The target is a response regulator from Roseobacteraceae, possibly a single domain of the protein.

Target sequence: MQSEPLSKILLVDDDRVTNMLHERLIGKSGVARSVAVATDGVAALEHLESVRSADEEAPDLILLDINMPRMNGFEFLEAYRDLPSEEQKRHMIVMLSTSVLQRDHARAEADPNVHAFVSKPLDRALLNDIVAACQAGRSDRAAG

Starting nanobody, numbered sequentially along the chain: EVQLVESGGGLVQAGGSLRLSCVASGINVRYHQMAWYRQPPGNERDWVATIFFKYTYYADSVKGRFTVSRDNAKNTLYLQMNSLEPEDTATYYCWDQYARIWGQGTLVTVSS

Modelled complex:
Amino acid sequence: MQSEPLSKILLVDDDRVTNMLHERLIGKSGVARSVAVATDGVAALEHLESVRSADEEAPDLILLDINMPRMNGFEFLEAYRDLPSEEQKRHMIVMLSTSVLQRDHARAEADPNVHAFVSKPLDRALLNDIVAACQAGRSDRAAG
Amino acid sequence: EVQLVESGGGLVQAGGSLRLSCVASGINVRYHQMAWYRQPPGNERDWVATIFFKYTYYADSVKGRFTVSRDNAKNTLYLQMNSLEPEDTATYYCWDQYARIWGQGTLVTVSS
Repeated sequence: MQSEPLSKILLVDDDRVTNMLHERLIGKSGVARSVAVATDGVAALEHLESVRSADEEAPDLILLDINMPRMNGFEFLEAYRDLPSEEQKRHMIVMLSTSVLQRDHARAEADPNVHAFVSKPLDRALLNDIVAACQAGRSDRAAG
Repeated sequence: EVQLVESGGGLVQAGGSLRLSCVASGINVRYHQMAWYRQPPGNERDWVATIFFKYTYYADSVKGRFTVSRDNAKNTLYLQMNSLEPEDTATYYCWDQYARIWGQGTLVTVSS
């Protein structure tokens, strides 16, 4: 482990098996102190509101699936842009997809809040790389 | 100041190869997702390839022919283009997702 664990990772994905695999992977890797799960974009926004209202620990990293019921990943990003700008700077958002479609990739890269777009499921190496990028971003903000 | 500077474009015959470079300055790109885009004459800018650490993704039109890579020591992104076709003619742009900046572009012309 190269540095301090992240405080919280928020998993936003409707697939129970994927969530269980990612929770297990994060737990074994020790890269975060806690993991929260939201099964769609609405639940994710409710989580962020709950954390804000209670003045609790905000997620450092949001792992965001594209295809979800009620509110998909791109719809979540649209709503996320309406959050206070300081809050938007607190989370690193990485979008996950089972396949990389050219249109989805370009759309994800155009979004001002998406830091990366990667294939799921995550393996240990990819998770560690995403966390390292998140930690580097925290260091940049602290230095500045 | 943060800059991306592409180079390596030029005129090449169909079937040929070309290697583009994108040198970053003012930022450390090791942790960044970076990409190549291209703009064919008279058309919109299209995604070509993306790299995040060692993970690479490609547009269908270039799979198997193009390879994106990065040299962290040189802070440089590369695009190796093989089996070039006239439809690959475009200005190629480097993109850094973290800094949200484009390079100036480098022109690739593929003649039949």

All structures and binding outcomes here are computed, not measured.

## Variant 1

Replacing binder Gln33 with Asn in CDR1 and Tyr57 with Phe in CDR2 is expected to reduce affinity. The shorter Asn33 still contacts target Glu109 and Ala116 but loses the hydrogen bond to the Phe117 backbone. Phe57, lacking a hydroxyl, gives up the bond to the target's Ser119 backbone, along with packing on Val100 and Val118. Either loss could matter, and the starting design remains the current lead.

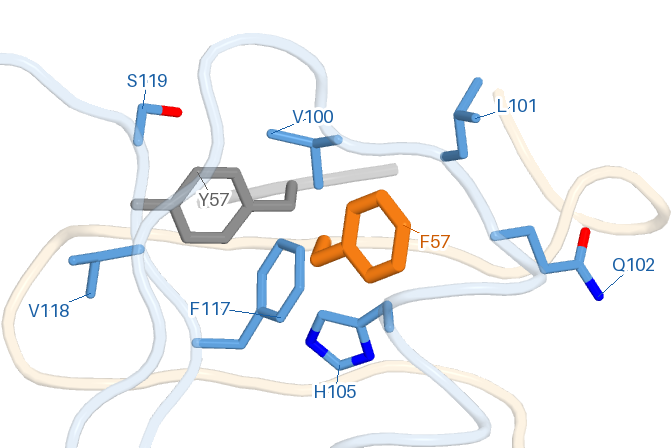
Tyr57 to Phe near target Val100, His105, Val118 and Ser119, with the old side chain gray, the new one orange and target residues blue. Each close-up shows one of several predicted models, with close polar atoms joined by dashes; the text counts only contacts that most of the models share.

## Variant 2

With Phe53 to Val in CDR2 and Arg100 to Gln in CDR3, the nanobody scores above the current lead. Val53 keeps contact with target Asp129 but not Ala133. Gln100 still rests on target Pro112, without arginine's hydrogen bonds to the backbone of Glu109, Ala110 and Asp111. Meanwhile, binder Tyr55 gains a hydrogen bond to Asp129, and the Tyr31 backbone gains one to target His115. The smaller side chains may let the loops settle better. Both replacements are carried forward.

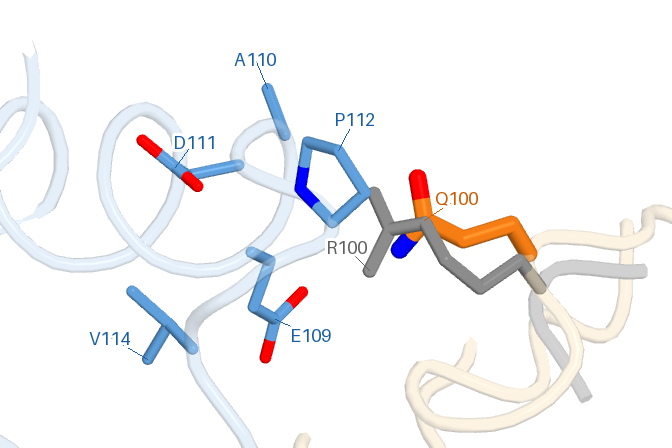
Arg100 to Gln beside target Glu109, Ala110, Asp111 and Pro112.

## Variant 3

Tyr31 to Asn in CDR1, together with Val53 to Phe, leaves predicted affinity about the same. Tyr31 lies along a target helix at Ala132, Ala133 and Ala136, whereas Asn31 reaches only Ala133. Phe53 regains its own contact with Ala133, while binder Tyr55 lets go of Asp129. Gains and losses may cancel, and the current lead is kept.

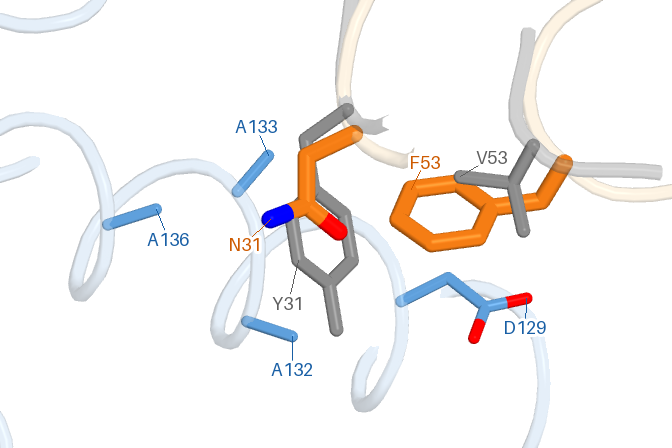
Tyr31 to Asn and Val53 to Phe against target Asp129, Ala132, Ala133 and Ala136.

## Variant 4

Changing Lys54 to Gly in CDR2 gives a variant expected to be a much weaker binder. Lysine only grazes target Asp129, but it offers a positive charge near that acid. Glycine makes no lasting contact, and neighboring Tyr55 loses Asp129 too. Removing the charge or making the loop more flexible could explain so large an effect.

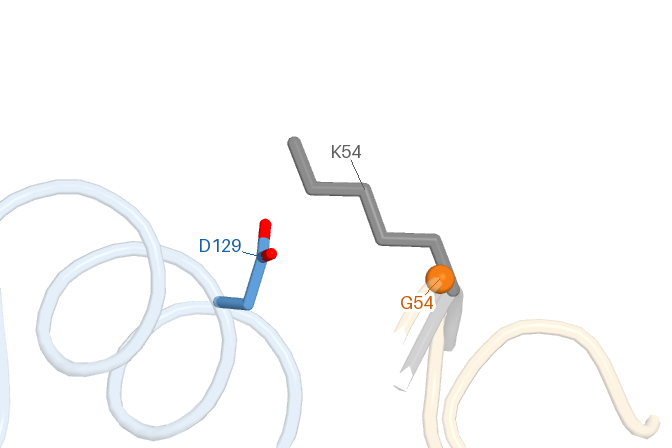
Lys54 to Gly near target Asp129.

## Variant 5

The pairing of Tyr31 to Val and Tyr57 to Val scores far below the current lead. No reliable bound structure emerges, so the new contacts are unknown. The tyrosines cover separate target patches, the helical alanines and the area around Val100 and His105. Short, branched valines may be unable to do the same.

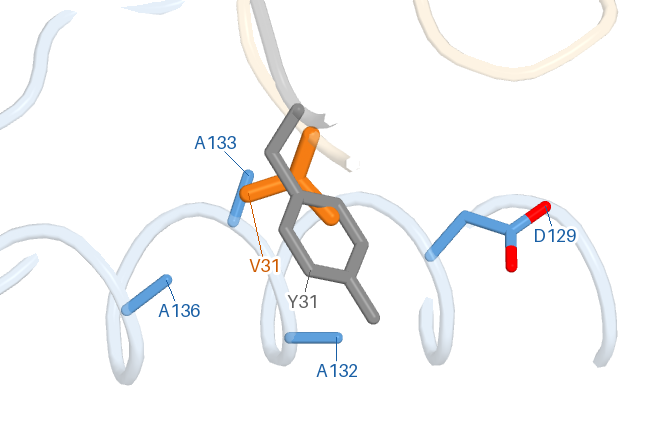
Tyr31 to Val with target Asp129, Ala132, Ala133 and Ala136.

## Variant 6

Gln33 to Trp is expected to reduce affinity sharply. Glutamine packs on target Ala116 and hydrogen-bonds to the Phe117 backbone in a strand. Tryptophan touches more of the target, including His105, Ala108, Glu109 and Val114, but that bond disappears, as does the one from binder Tyr31 to His115. The site seems to prefer a slim polar side chain to a bulky ring, however much the ring touches.

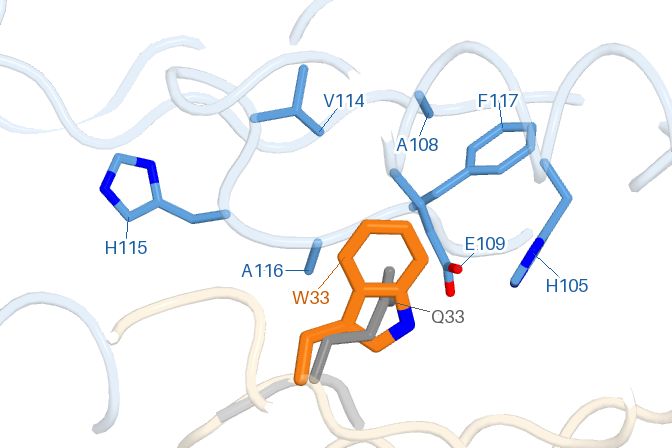
Gln33 to Trp among target His105, Glu109, Ala116 and Phe117.

## Variant 7

Combining Tyr55 to Lys in CDR2 with Tyr98 to Leu in CDR3 yields a weaker predicted binder. Lys55 forms a salt bridge with target Asp123 and still packs on Leu126, but loses tyrosine's hydrogen bonds to Asp129 and the Leu126 backbone. Leu98 packs on target His115, which Tyr98 only brushes. An exposed salt bridge may be a poor trade for those bonds, although the two replacements cannot be separated.

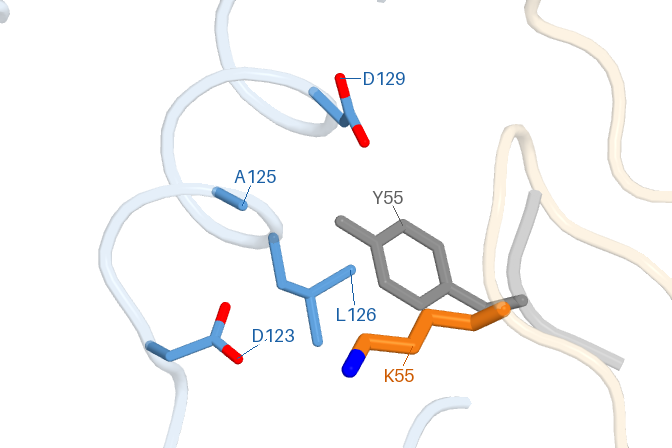
Tyr55 to Lys near target Asp123, Leu126 and Asp129.

## Variant 8

When Tyr31 goes to Pro and Tyr57 to Arg, the variant scores far below the current lead. Pro31 retains only target Ala133 and, having no backbone NH to donate, loses the bond to His115. Arg57 finds hydrogen bonds to target His105 and the Phe117 backbone but leaves Val100 and Ser119. Proline may also distort CDR1, though either replacement could be responsible.

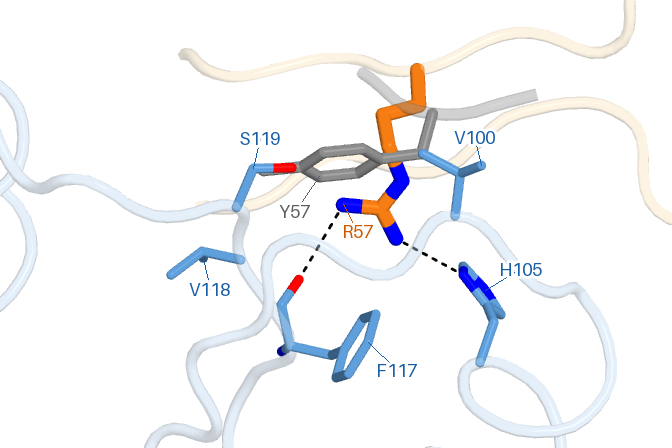
Tyr57 to Arg near target Val100, His105, Phe117 and Ser119.

## Variant 9

Phe52 to Tyr in CDR2 plus Gln97 to Lys in CDR3 is expected to reduce affinity greatly. The variant cannot be placed on the target with confidence. Phe52 occupies a nonpolar patch formed by target Ala116, Val118, Ile130 and Ala133, where a hydroxyl could be costly to bury. Gln97 hydrogen-bonds to the target backbone at Glu109, Asp111 and Val114, an arrangement lysine may not reproduce.

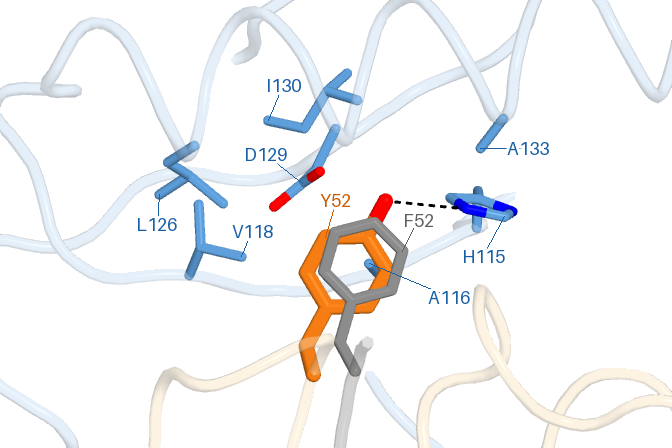
Phe52 to Tyr among target Ala116, Val118, Ile130 and Ala133.

## Variant 10

A variant carrying Tyr31 to Trp and, in CDR3, Trp95 to His scores below the current lead. Trp31 covers the same three target alanines but lacks the backbone bond to His115. His95, like the tryptophan before it, hardly reaches target Glu109. The missing bond may contribute, as may a change within the nanobody around position 95.

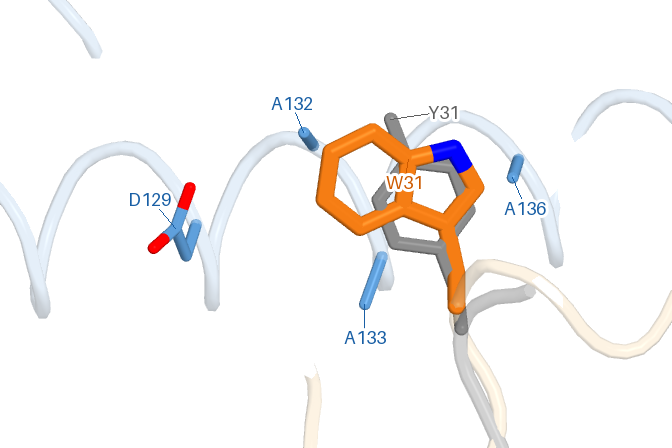
Tyr31 to Trp against target Ala132, Ala133 and Ala136.

## Variant 11

Tyr31 to Phe and Tyr57 to Phe together make a much weaker predicted binder. Phe31 preserves all of tyrosine's contacts. Phe57 still packs on target Val100 and His105 and loses only the Ser119 backbone bond. Both variants with Phe57 fare poorly, but each has a second replacement, and the contacts hardly account for a drop this large.

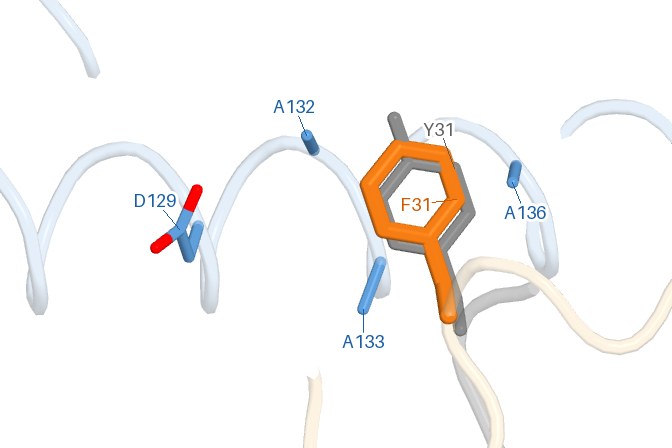
Tyr31 to Phe beside target Ala132, Ala133 and Ala136.

## Variant 12

Tyr98 to Ala is expected to enhance affinity. Both side chains make only glancing contact with target His115, and the one gain is that binder Tyr57 packs on target Val118 again. The contacts explain little, but removing a large, underused ring may help CDR3 settle. Ala98 joins Val53 and Gln100 in the current lead.

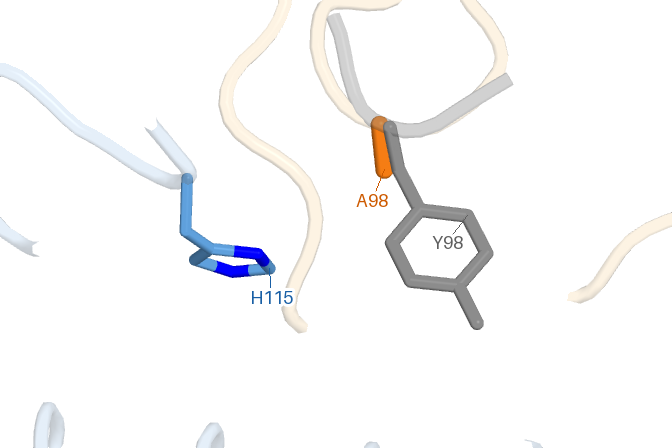
Tyr98 to Ala near target His115.

## Variant 13

Returning Val53 to Phe and Gln100 to Arg produces a variant that scores far below the current lead. Phe53 recovers target Ala133, and Arg100 recovers its backbone bonds. However, binder Lys54 loses the salt bridge it now makes with target Asp129, and Tyr55 loses its bonds to the Ala125 and Leu126 backbone. This echoes variant 2, suggesting that the smaller pair lets CDR2 sit better against the helix.

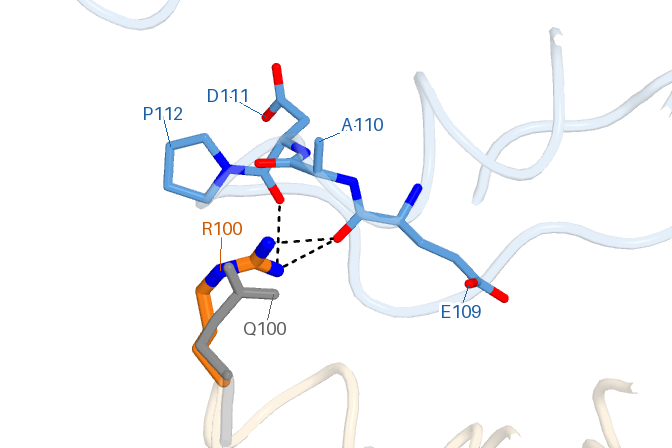
Gln100 to Arg beside target Glu109, Ala110, Asp111 and Pro112.

## Variant 14

On its own, Gln100 to Asn is expected to reduce affinity markedly. One methylene shorter, asparagine no longer holds on to target Pro112. Hydrogen bonds also vanish from binder Gln97 to target Asp111, Thr50 to His105 and Tyr55 to Ala125, although Tyr57 gains one to Phe117. Glutamine's reach appears to help position the wider interface.

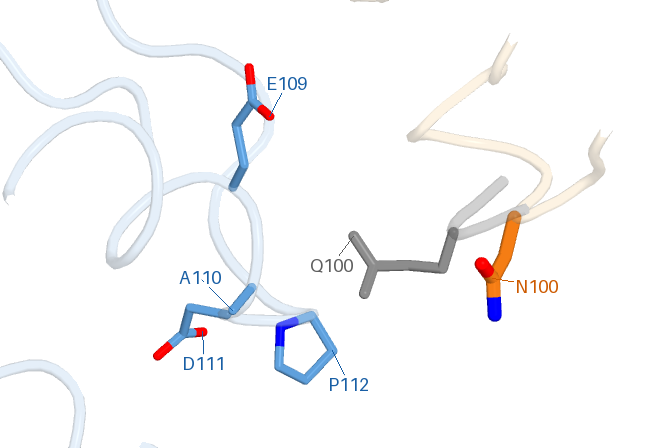
Gln100 to Asn near target Asp111 and Pro112.

## Variant 15

After Tyr57 to Asn, the design scores about level with the current lead, which is retained. Asn57 keeps target Val100 but loses Val118 and the Ser119 backbone bond, and binder Thr50 loses its bond to His105. Those contacts are evidently dispensable here, so loss of the Ser119 bond is unlikely to explain the Phe57 results by itself.

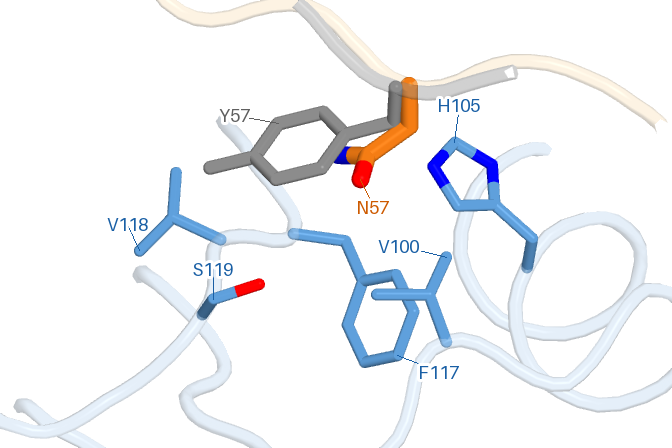
Tyr57 to Asn near target Val100, His105, Val118 and Ser119.

## Variant 16

With Trp95 to Val, the nanobody is expected to be a far weaker binder. No dependable complex is predicted. Since Trp95 only skims target Glu109, direct contacts do not explain this. Its ring may support CDR3 from within, which would also fit the decline in the variant containing His95.

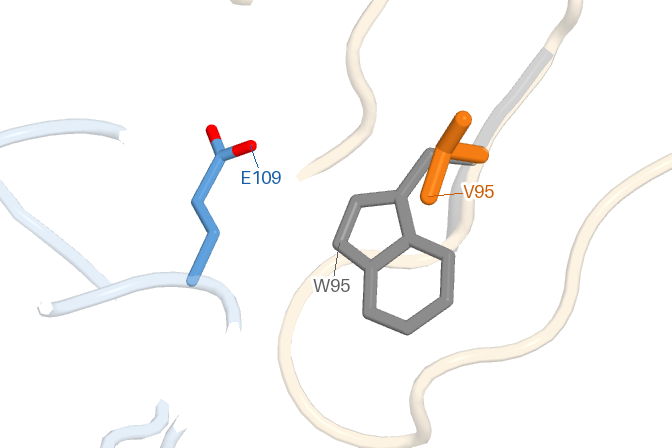
Trp95 to Val near target Glu109, with the variant laid onto the current lead's pose.

## Variant 17

Phe52 to Trp alongside Tyr55 to Lys scores far below the current lead. Trp52 hydrogen-bonds to target His115 and spreads onto Leu126 and Asp129, but leaves Ala133. Lys55 keeps only its packing on Leu126, with none of tyrosine's hydrogen bonds. The larger ring may fit the nonpolar patch badly, though Lys55, also present in variant 7, could account for the decline.

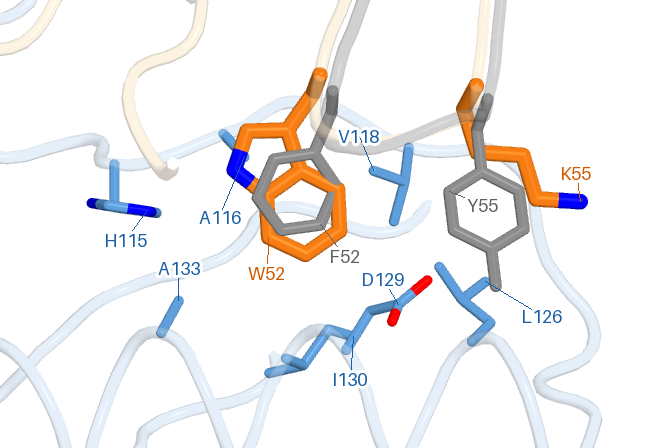
Phe52 to Trp and Tyr55 to Lys with target His115, Val118, Leu126, Asp129 and Ile130.

## What the predictions favor

The best design is variant 12, carrying Phe53 to Val, Tyr98 to Ala and Arg100 to Gln. It scores far above the start, and its predicted interface is moderately confident.

Final sequence: EVQLVESGGGLVQAGGSLRLSCVASGINVRYHQMAWYRQPPGNERDWVATIFVKYTYYADSVKGRFTVSRDNAKNTLYLQMNSLEPEDTATYYCWDQAAQIWGQGTLVTVSS

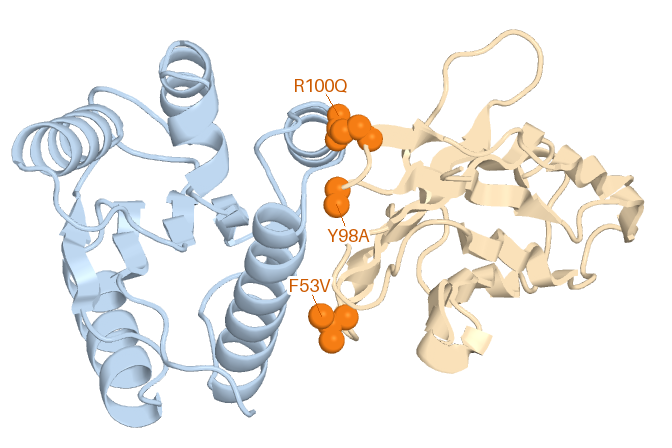
The final complex, with the target pale blue, the binder pale orange and side chains that differ from the start as orange spheres.

The predictions favor Phe52 on the target's nonpolar patch between strand and helix, with Tyr31 over the helical alanines. At target Asp129 and the nearby backbone, they favor positively charged Lys54 and hydrogen-bonding Tyr55. The evidence for positions 31, 52 and 55 comes only from paired replacements.

Glutamines suit the target's exposed backbone and loop: Gln33 at Phe117, Gln97 from Ala108 to Val114, and Gln100 against Pro112. Binder Tyr37, Trp47 and Thr50 engage the helix bearing target His105 and Glu109, but are untested. Small side chains are favored at binder position 98 and, alongside Gln100, at 53, while position 57 accepts Tyr or Asn.

The predictions argue against bulk at 33, glycine at 54, shortening Gln100 and shrinking Trp95. Extra contacts alone do not raise predicted affinity, and a residue that scarcely meets the target can still matter greatly.